The site on this target, an ECF-subfamily RNA polymerase sigma-70 factor from Neolewinella, mixes oily helical surface with lysines and arginines. A binder has to cover the nonpolar side chains while leaving the charged ones with water or a partner. Every effect on binding here is a computed judgment of a predicted structure, and neither structures nor outcomes are measured.

Target sequence: MTIEQINSLNQTHLPEFKTLALSLTRDGDRARDLLQEVNYQIFKNRNSFQYGTDFSAWVKRIIRNVFISDYRRTKRRREILAQYGLPTGFSSDLTVTNKGTDLLEAEEVTMLIEQLPCIYREVFLMHFQGLTYEEIAQRSQVPLGTVKSRLFKARSILKKKLNGRGLRA

Starting binder: SEYETLAGLLRKMAILFAESHPDAAKILSEKSEQLDDFMEEGVTDEEFADFMVESIEAANEIVAGGDEEAEELTKEIIRAFHAALDR

The predicted pose of the binder on its target:
Amino acid sequence: MTIEQINSLNQTHLPEFKTLALSLTRDGDRARDLLQEVNYQIFKNRNSFQYGTDFSAWVKRIIRNVFISDYRRTKRRREILAQYGLPTGFSSDLTVTNKGTDLLEAEEVTMLIEQLPCIYREVFLMHFQGLTYEEIAQRSQVPLGTVKSRLFKARSILKKKLNGRGLRA
Amino acid sequence: SEYETLAGLLRKMAILFAESHPDAAKILSEKSEQLDDFMEEGVTDEEFADFMVESIEAANEIVAGGDEEAEELTKEIIRAFHAALDR
């Protein structure tokens, strides 16, 4: 399928894709970001689309997969932050701040993580990005038990730093 | 439960719009019944995502007809979906 064919089909169905994305995200900015990732996936997988089949159905499967993957990642990040006693009430990404209601800036959480010794920070960030203990162990070239002990130590250090600052999880 | 709330909303929309949008209403009725299976057997995230997309598509087809009650009920359905995802 050519880039011109993809763009034409996408423009034909764009209103229904926008409506679905807004319904799934309940937020205009998140819907736009969802559709940007979907457009990337359409081009990346364009040769997997069987020409003459339902393009709209194919894209809606992509929309669904991108949406639930992002939702799982966000939920897992919140659960991880809570596990380490870090604030969970701001946006789904450490680099994004919520306007006007966030008592803890993304900068404060980032500073606490950066204060971790390197060996603990590395495994914490990989865990936060969604890697399993096994994937972390393979990437770090350490035993699984070492990954678990480093994450436990990271949790202990972060909880101690938060208690010393009077911050709440 | 969030699934019970969602099932009730889907069934209500199916009943209210069965005459004006019979195909969409049939889909919503079937999705309401499918939630009983999810409650008993569980559901993968991929299966729930398919279910959510199909339900929202059917609801949005009814909303495209311009009915204000359909719009409000669809907003309730979307809220119920997000509550179920948060669990």

The binder meets the site with its third helix (including positions 45 to 60) and its fourth (including 78 to 86). Each variant is compared with the parent sequence, the best design up to that point.

Introducing Glu46Ser and Leu85Ile is predicted to lower binding sharply, leaving no reliable pose. In the parent, Glu46 pairs with target Arg72, and Leu85 rests against target Phe67 and Tyr71. Serine gives up the charge and isoleucine branches closer to the backbone, so either could be responsible.

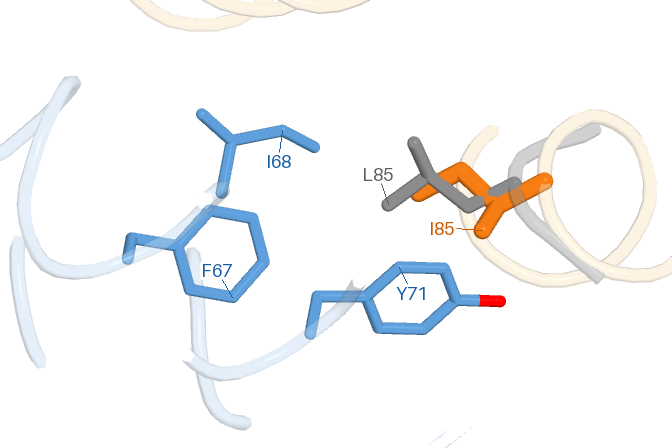
Leu85Ile overlaid near target Phe67, Ile68 and Tyr71, with the old side chain gray, the new one orange and target residues blue. Throughout, dashed lines are the polar contacts of just the one model drawn; the description keeps to bonds found in a majority of the models.

With Ile78His and His82Gln, the modelled binder engages the target far less readily and cannot be placed with confidence. Ile78 lies against target Ser23 and Arg26, while His82 hydrogen-bonds to the backbone of target Leu24. More polar packing at 78 and a flexible amide at 82 may loosen this edge of the interface.

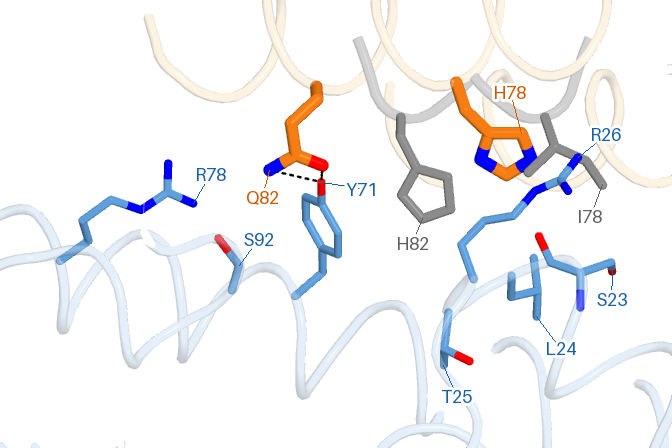
Ile78His and His82Gln near target Ser23, Leu24, Thr25 and Arg26.

If Ile56Thr and Asp86Val were made, predicted binding would be badly compromised, with the pose uncertain. Threonine offers less nonpolar surface than Ile56, which covers target Ser23. Valine cannot reproduce the side-chain hydrogen bond from Asp86 to target Tyr71.

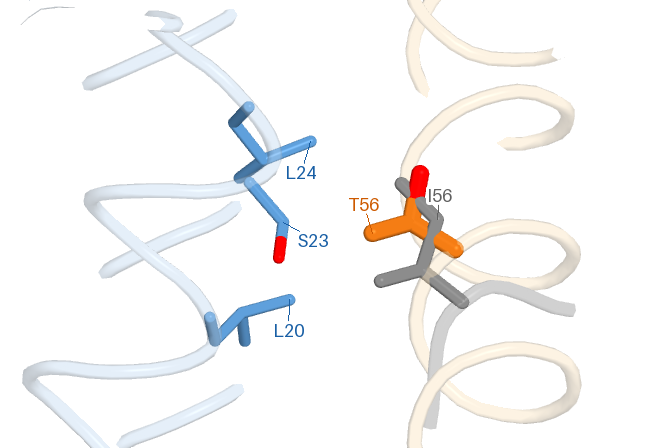
Ile56Thr beside target Leu20, Ser23 and Leu24.

Should the binder carry Ala49Glu and Leu85Ala, its predicted affinity falls steeply, and no dependable complex emerges. Ala49 sits against target Ile68, where a longer, charged side chain may fit poorly. Alanine at 85 also removes most of the side chain that covers target Phe67 and Tyr71.

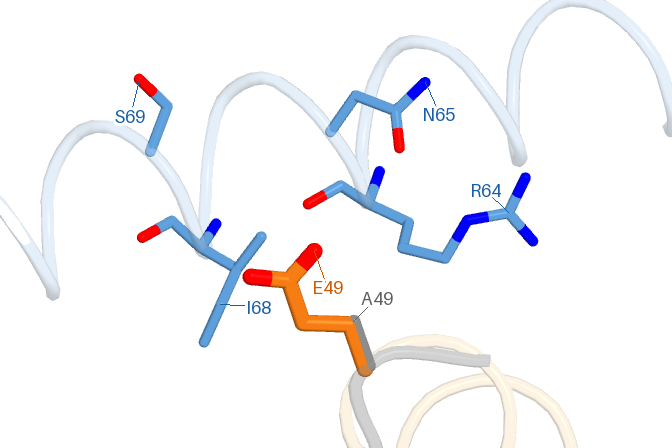
Ala49Glu overlaid near target Arg64, Asn65, Ile68 and Ser69.

Introducing Phe48Trp and Val53Phe is predicted to raise binding, and this variant becomes the parent sequence. Phe48 has no consistent target contact, but Trp48 reaches target Tyr71. Phe53 keeps valine's contacts with target Leu20, Leu24 and Arg64 and adds Ile63 and Phe67, suggesting that the ring fills this nonpolar patch more fully.

Neighbors adjust too: binder Ala49 gains target Tyr71 and binder Ile56 gains target Leu24, while binder Asp50 and Met52 lose some packing. Binder Asp45 ends up near the like charge of target Glu79. Neither edit can be credited alone.

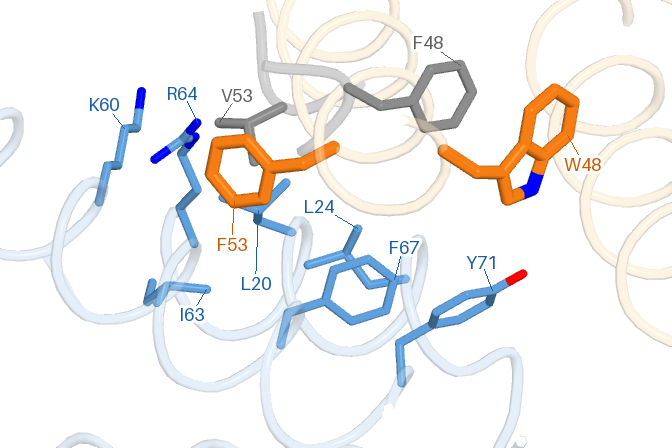
Val53Phe and Phe48Trp among target Leu20, Leu24, Ile63, Arg64, Phe67 and Tyr71.

Given Glu46Asp and Glu57Pro, the binder is expected to bind much less readily, and its position becomes uncertain. Glu46 now lies against target Ile68, which the shorter aspartate may not reach. Proline removes the salt bridge from Glu57 to target Lys60 and, lacking a backbone NH, probably disturbs the third helix.

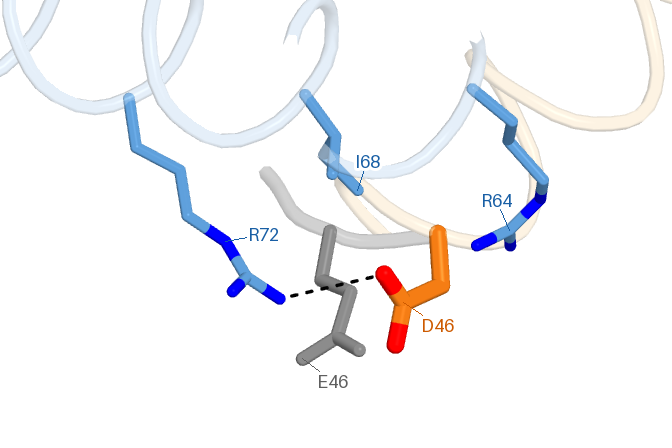
Glu46Asp near target Arg64, Ile68 and Arg72.

If Asn60Asp and Asp86Asn were made, modelled binding would suffer greatly, with the binder adopting a different pose. In the parent, Asn60 hydrogen-bonds to target Ser23 and Asp86 pairs with target Arg78. Afterward, Asp60 only grazes target Tyr84 and Asn86 has no consistent partner. The shapes hardly change, which suggests that the placement of charge and hydrogen-bond donors matters.

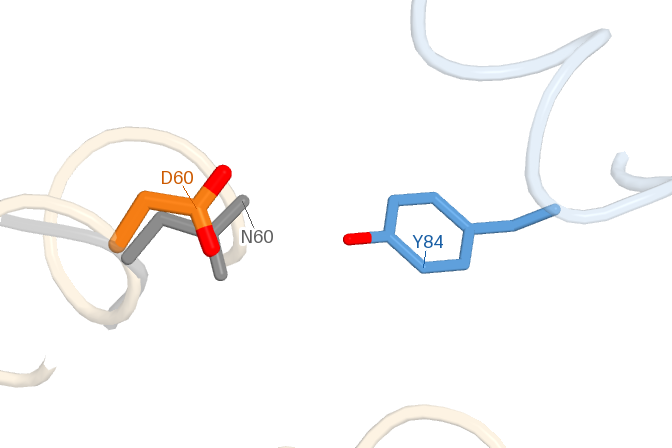
Asn60Asp near target Tyr84, with the two binders superimposed.

Should the binder carry Glu54Asn and Leu85Ala, its predicted affinity rises, and both edits pass into the parent sequence. Glu54 only brushes target Arg64, whereas Leu85 lies against target Tyr71 and makes a backbone hydrogen bond to target Arg78. Neither replacement holds a steady contact, so the contacts do not explain the gain. Since Leu85Ala is tolerated here, suspicion for its earlier result shifts toward Ala49Glu, although the parent differs.

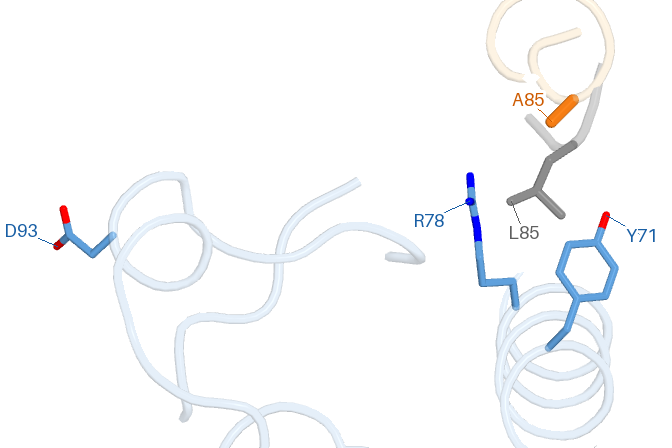
Leu85Ala near target Tyr71, Arg78 and Asp93.

Introducing Ala49Glu and Ile56Leu is predicted to weaken binding severely, with no trustworthy pose. Ala49 is tucked against target Ile68 and Tyr71, and a second poor result with glutamate suggests little room for bulk or charge. Leucine stays nonpolar but changes the shape that Ile56 presents to target Ser23 and Leu24, so it may contribute too.

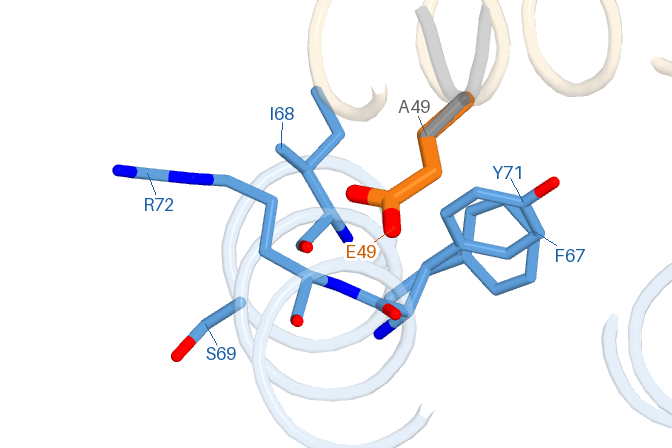
Ala49Glu overlaid near target Phe67, Ile68, Tyr71 and Arg72.

With Trp48Phe and Arg79Met, the modelled binder engages the target more readily, and this variant takes over as the parent sequence. The restored Phe48 keeps tryptophan's contact with target Tyr71, so the larger ring appears unnecessary. Met79, like Arg79, only skims target Arg26, but removing a positive charge beside it may ease repulsion.

Elsewhere, binder Ala49 gains target Phe67, and binder Ala85 settles against target Tyr71 with a backbone hydrogen bond to target Lys75. Binder Asp45 loses its salt bridge to that lysine. The two edits' shares in the gain are unresolved.

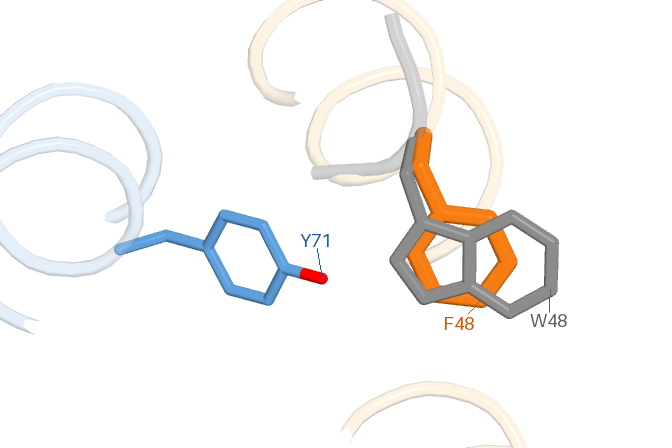
Trp48Phe beside target Tyr71.

If Phe53Lys and Asn60Gly were made, predicted binding would be gravely impaired, with no convincing placement. Phe53 now contacts target Leu20, Leu24, Lys60, Ile63 and Arg64, so lysine would put a positive charge between oily and basic neighbors. Glycine removes the hydrogen bond to target Ser23 and tends to weaken helices.

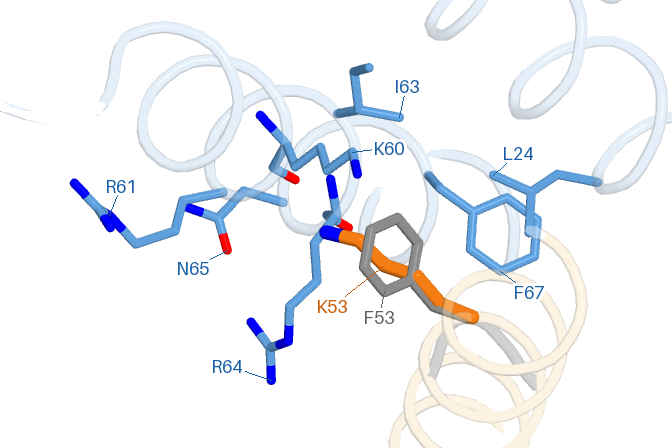
Phe53Lys overlaid near target Leu24, Lys60, Ile63, Arg64 and Phe67.

Should the binder carry Phe48Tyr and Ile56Leu, its expected affinity drops heavily, and the pose is unresolved. Tyrosine adds a hydroxyl to the ring that meets target Tyr71, though that position has accommodated tryptophan. Ile56Leu appears in a second poor variant, hinting that the surface at target Ser23 and Leu24 prefers isoleucine's branching, but the edit is never tested alone.

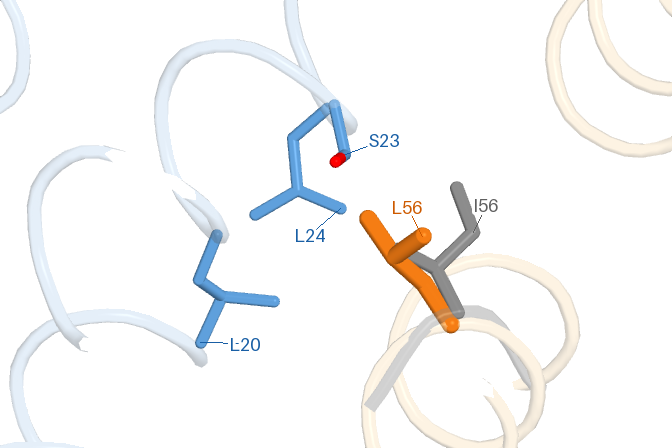
Ile56Leu overlaid beside target Leu20, Ser23 and Leu24.

Introducing Glu57Lys and Met79His is predicted to reduce binding greatly, leaving the complex ill defined. Lysine replaces the salt bridge to target Lys60 with a likely repulsion. Met79 has only marginal contact with target Arg26, making the charge reversal the more plausible cause.

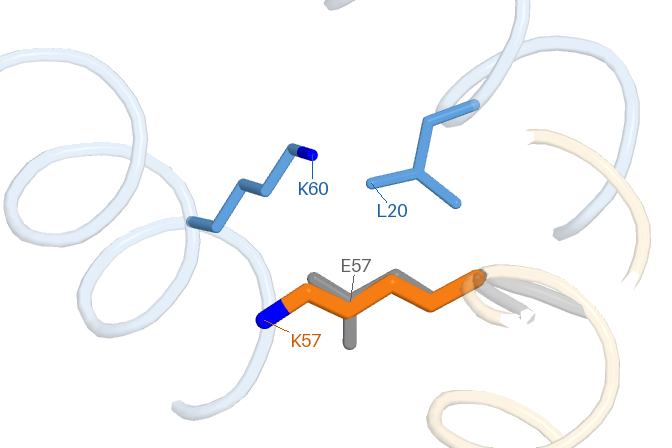
Glu57Lys overlaid near target Leu20 and Lys60.

Given Glu57Gln and Ala85Glu, the binder is expected to bind far less readily, without a credible pose. Glutamine retains the length of Glu57 but loses the charge that pairs with target Lys60. Glutamate at 85 may crowd target Tyr71, even with target Lys75 nearby as a possible partner.

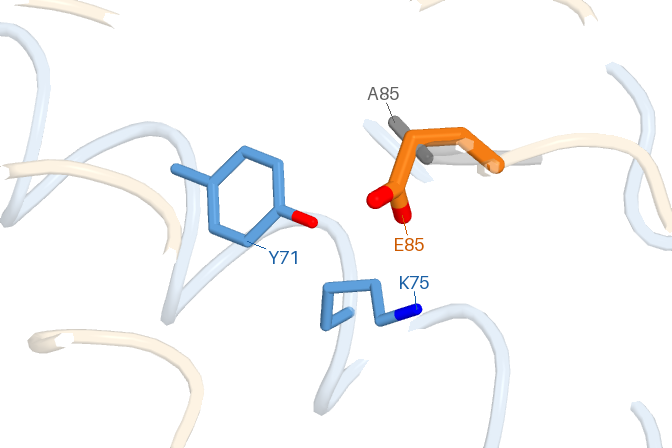
Ala85Glu overlaid near target Tyr71 and Lys75.

If Asp45Ala and Phe53His were made, modelled binding would deteriorate markedly, with no secure pose. Alanine removes the charge near target Glu79 but also trims the side chain lying against target Tyr71 and Lys75. Histidine keeps a ring at 53, though a smaller, more polar one that probably suits target Leu20, Leu24 and Ile63 poorly.

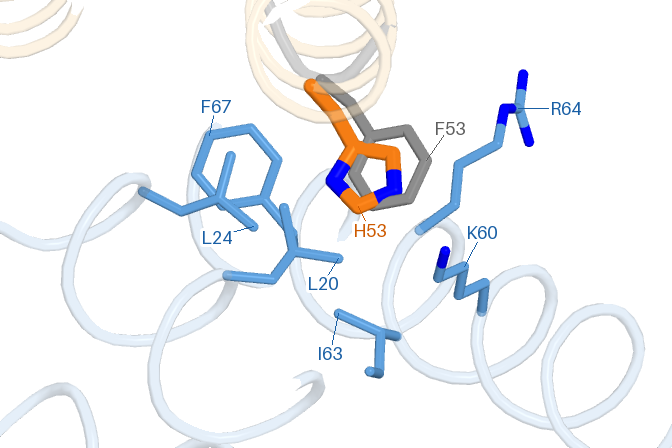
Phe53His overlaid among target Leu20, Leu24, Lys60, Ile63, Arg64 and Phe67.

The best design overall carries Val53Phe, Glu54Asn, Arg79Met and Leu85Ala, with position 48 back at phenylalanine. It is predicted to bind far better than the starting binder, through a confidently modelled interface.

Final binder: SEYETLAGLLRKMAILFAESHPDAAKILSEKSEQLDDFMEEGVTDEEFADFMFNSIEAANEIVAGGDEEAEELTKEIIMAFHAAADR

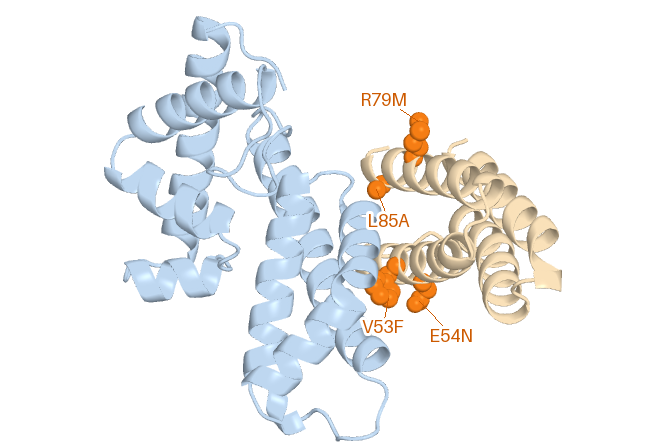
The final complex, with the target pale blue, the binder pale orange and side chains that differ from the start as orange spheres.

The predictions favor a nonpolar center on the binder's third helix. Phe53 covers target Leu20, Leu24 and Ile63, with binder Met52 and Ile56 alongside. A small Ala49 fits against target Phe67, Ile68 and Tyr71, and binder Phe48 and Ala85 also meet that tyrosine.

Around this center, the favored binder sets acids against target bases: Asp50 with Arg64, Glu57 with Lys60 and Asp86 with Arg78. At the edge formed by target Ser23 to Arg26, it keeps Asn60 and His82 for hydrogen bonds and Ile78 for packing. Binder Asp45 and Glu46 add packing near the other end, while positions 54 and 79 contribute little direct contact.

The predictions argue against charged or polar side chains at binder position 53, glutamate at 49 or 85, loss of the acid at 57 or 86, and replacement of Ile56 or Asn60. Proline and glycine within the contact helix also look risky. Because all edits come in pairs, these preferences are inferences, best supported where several variants agree.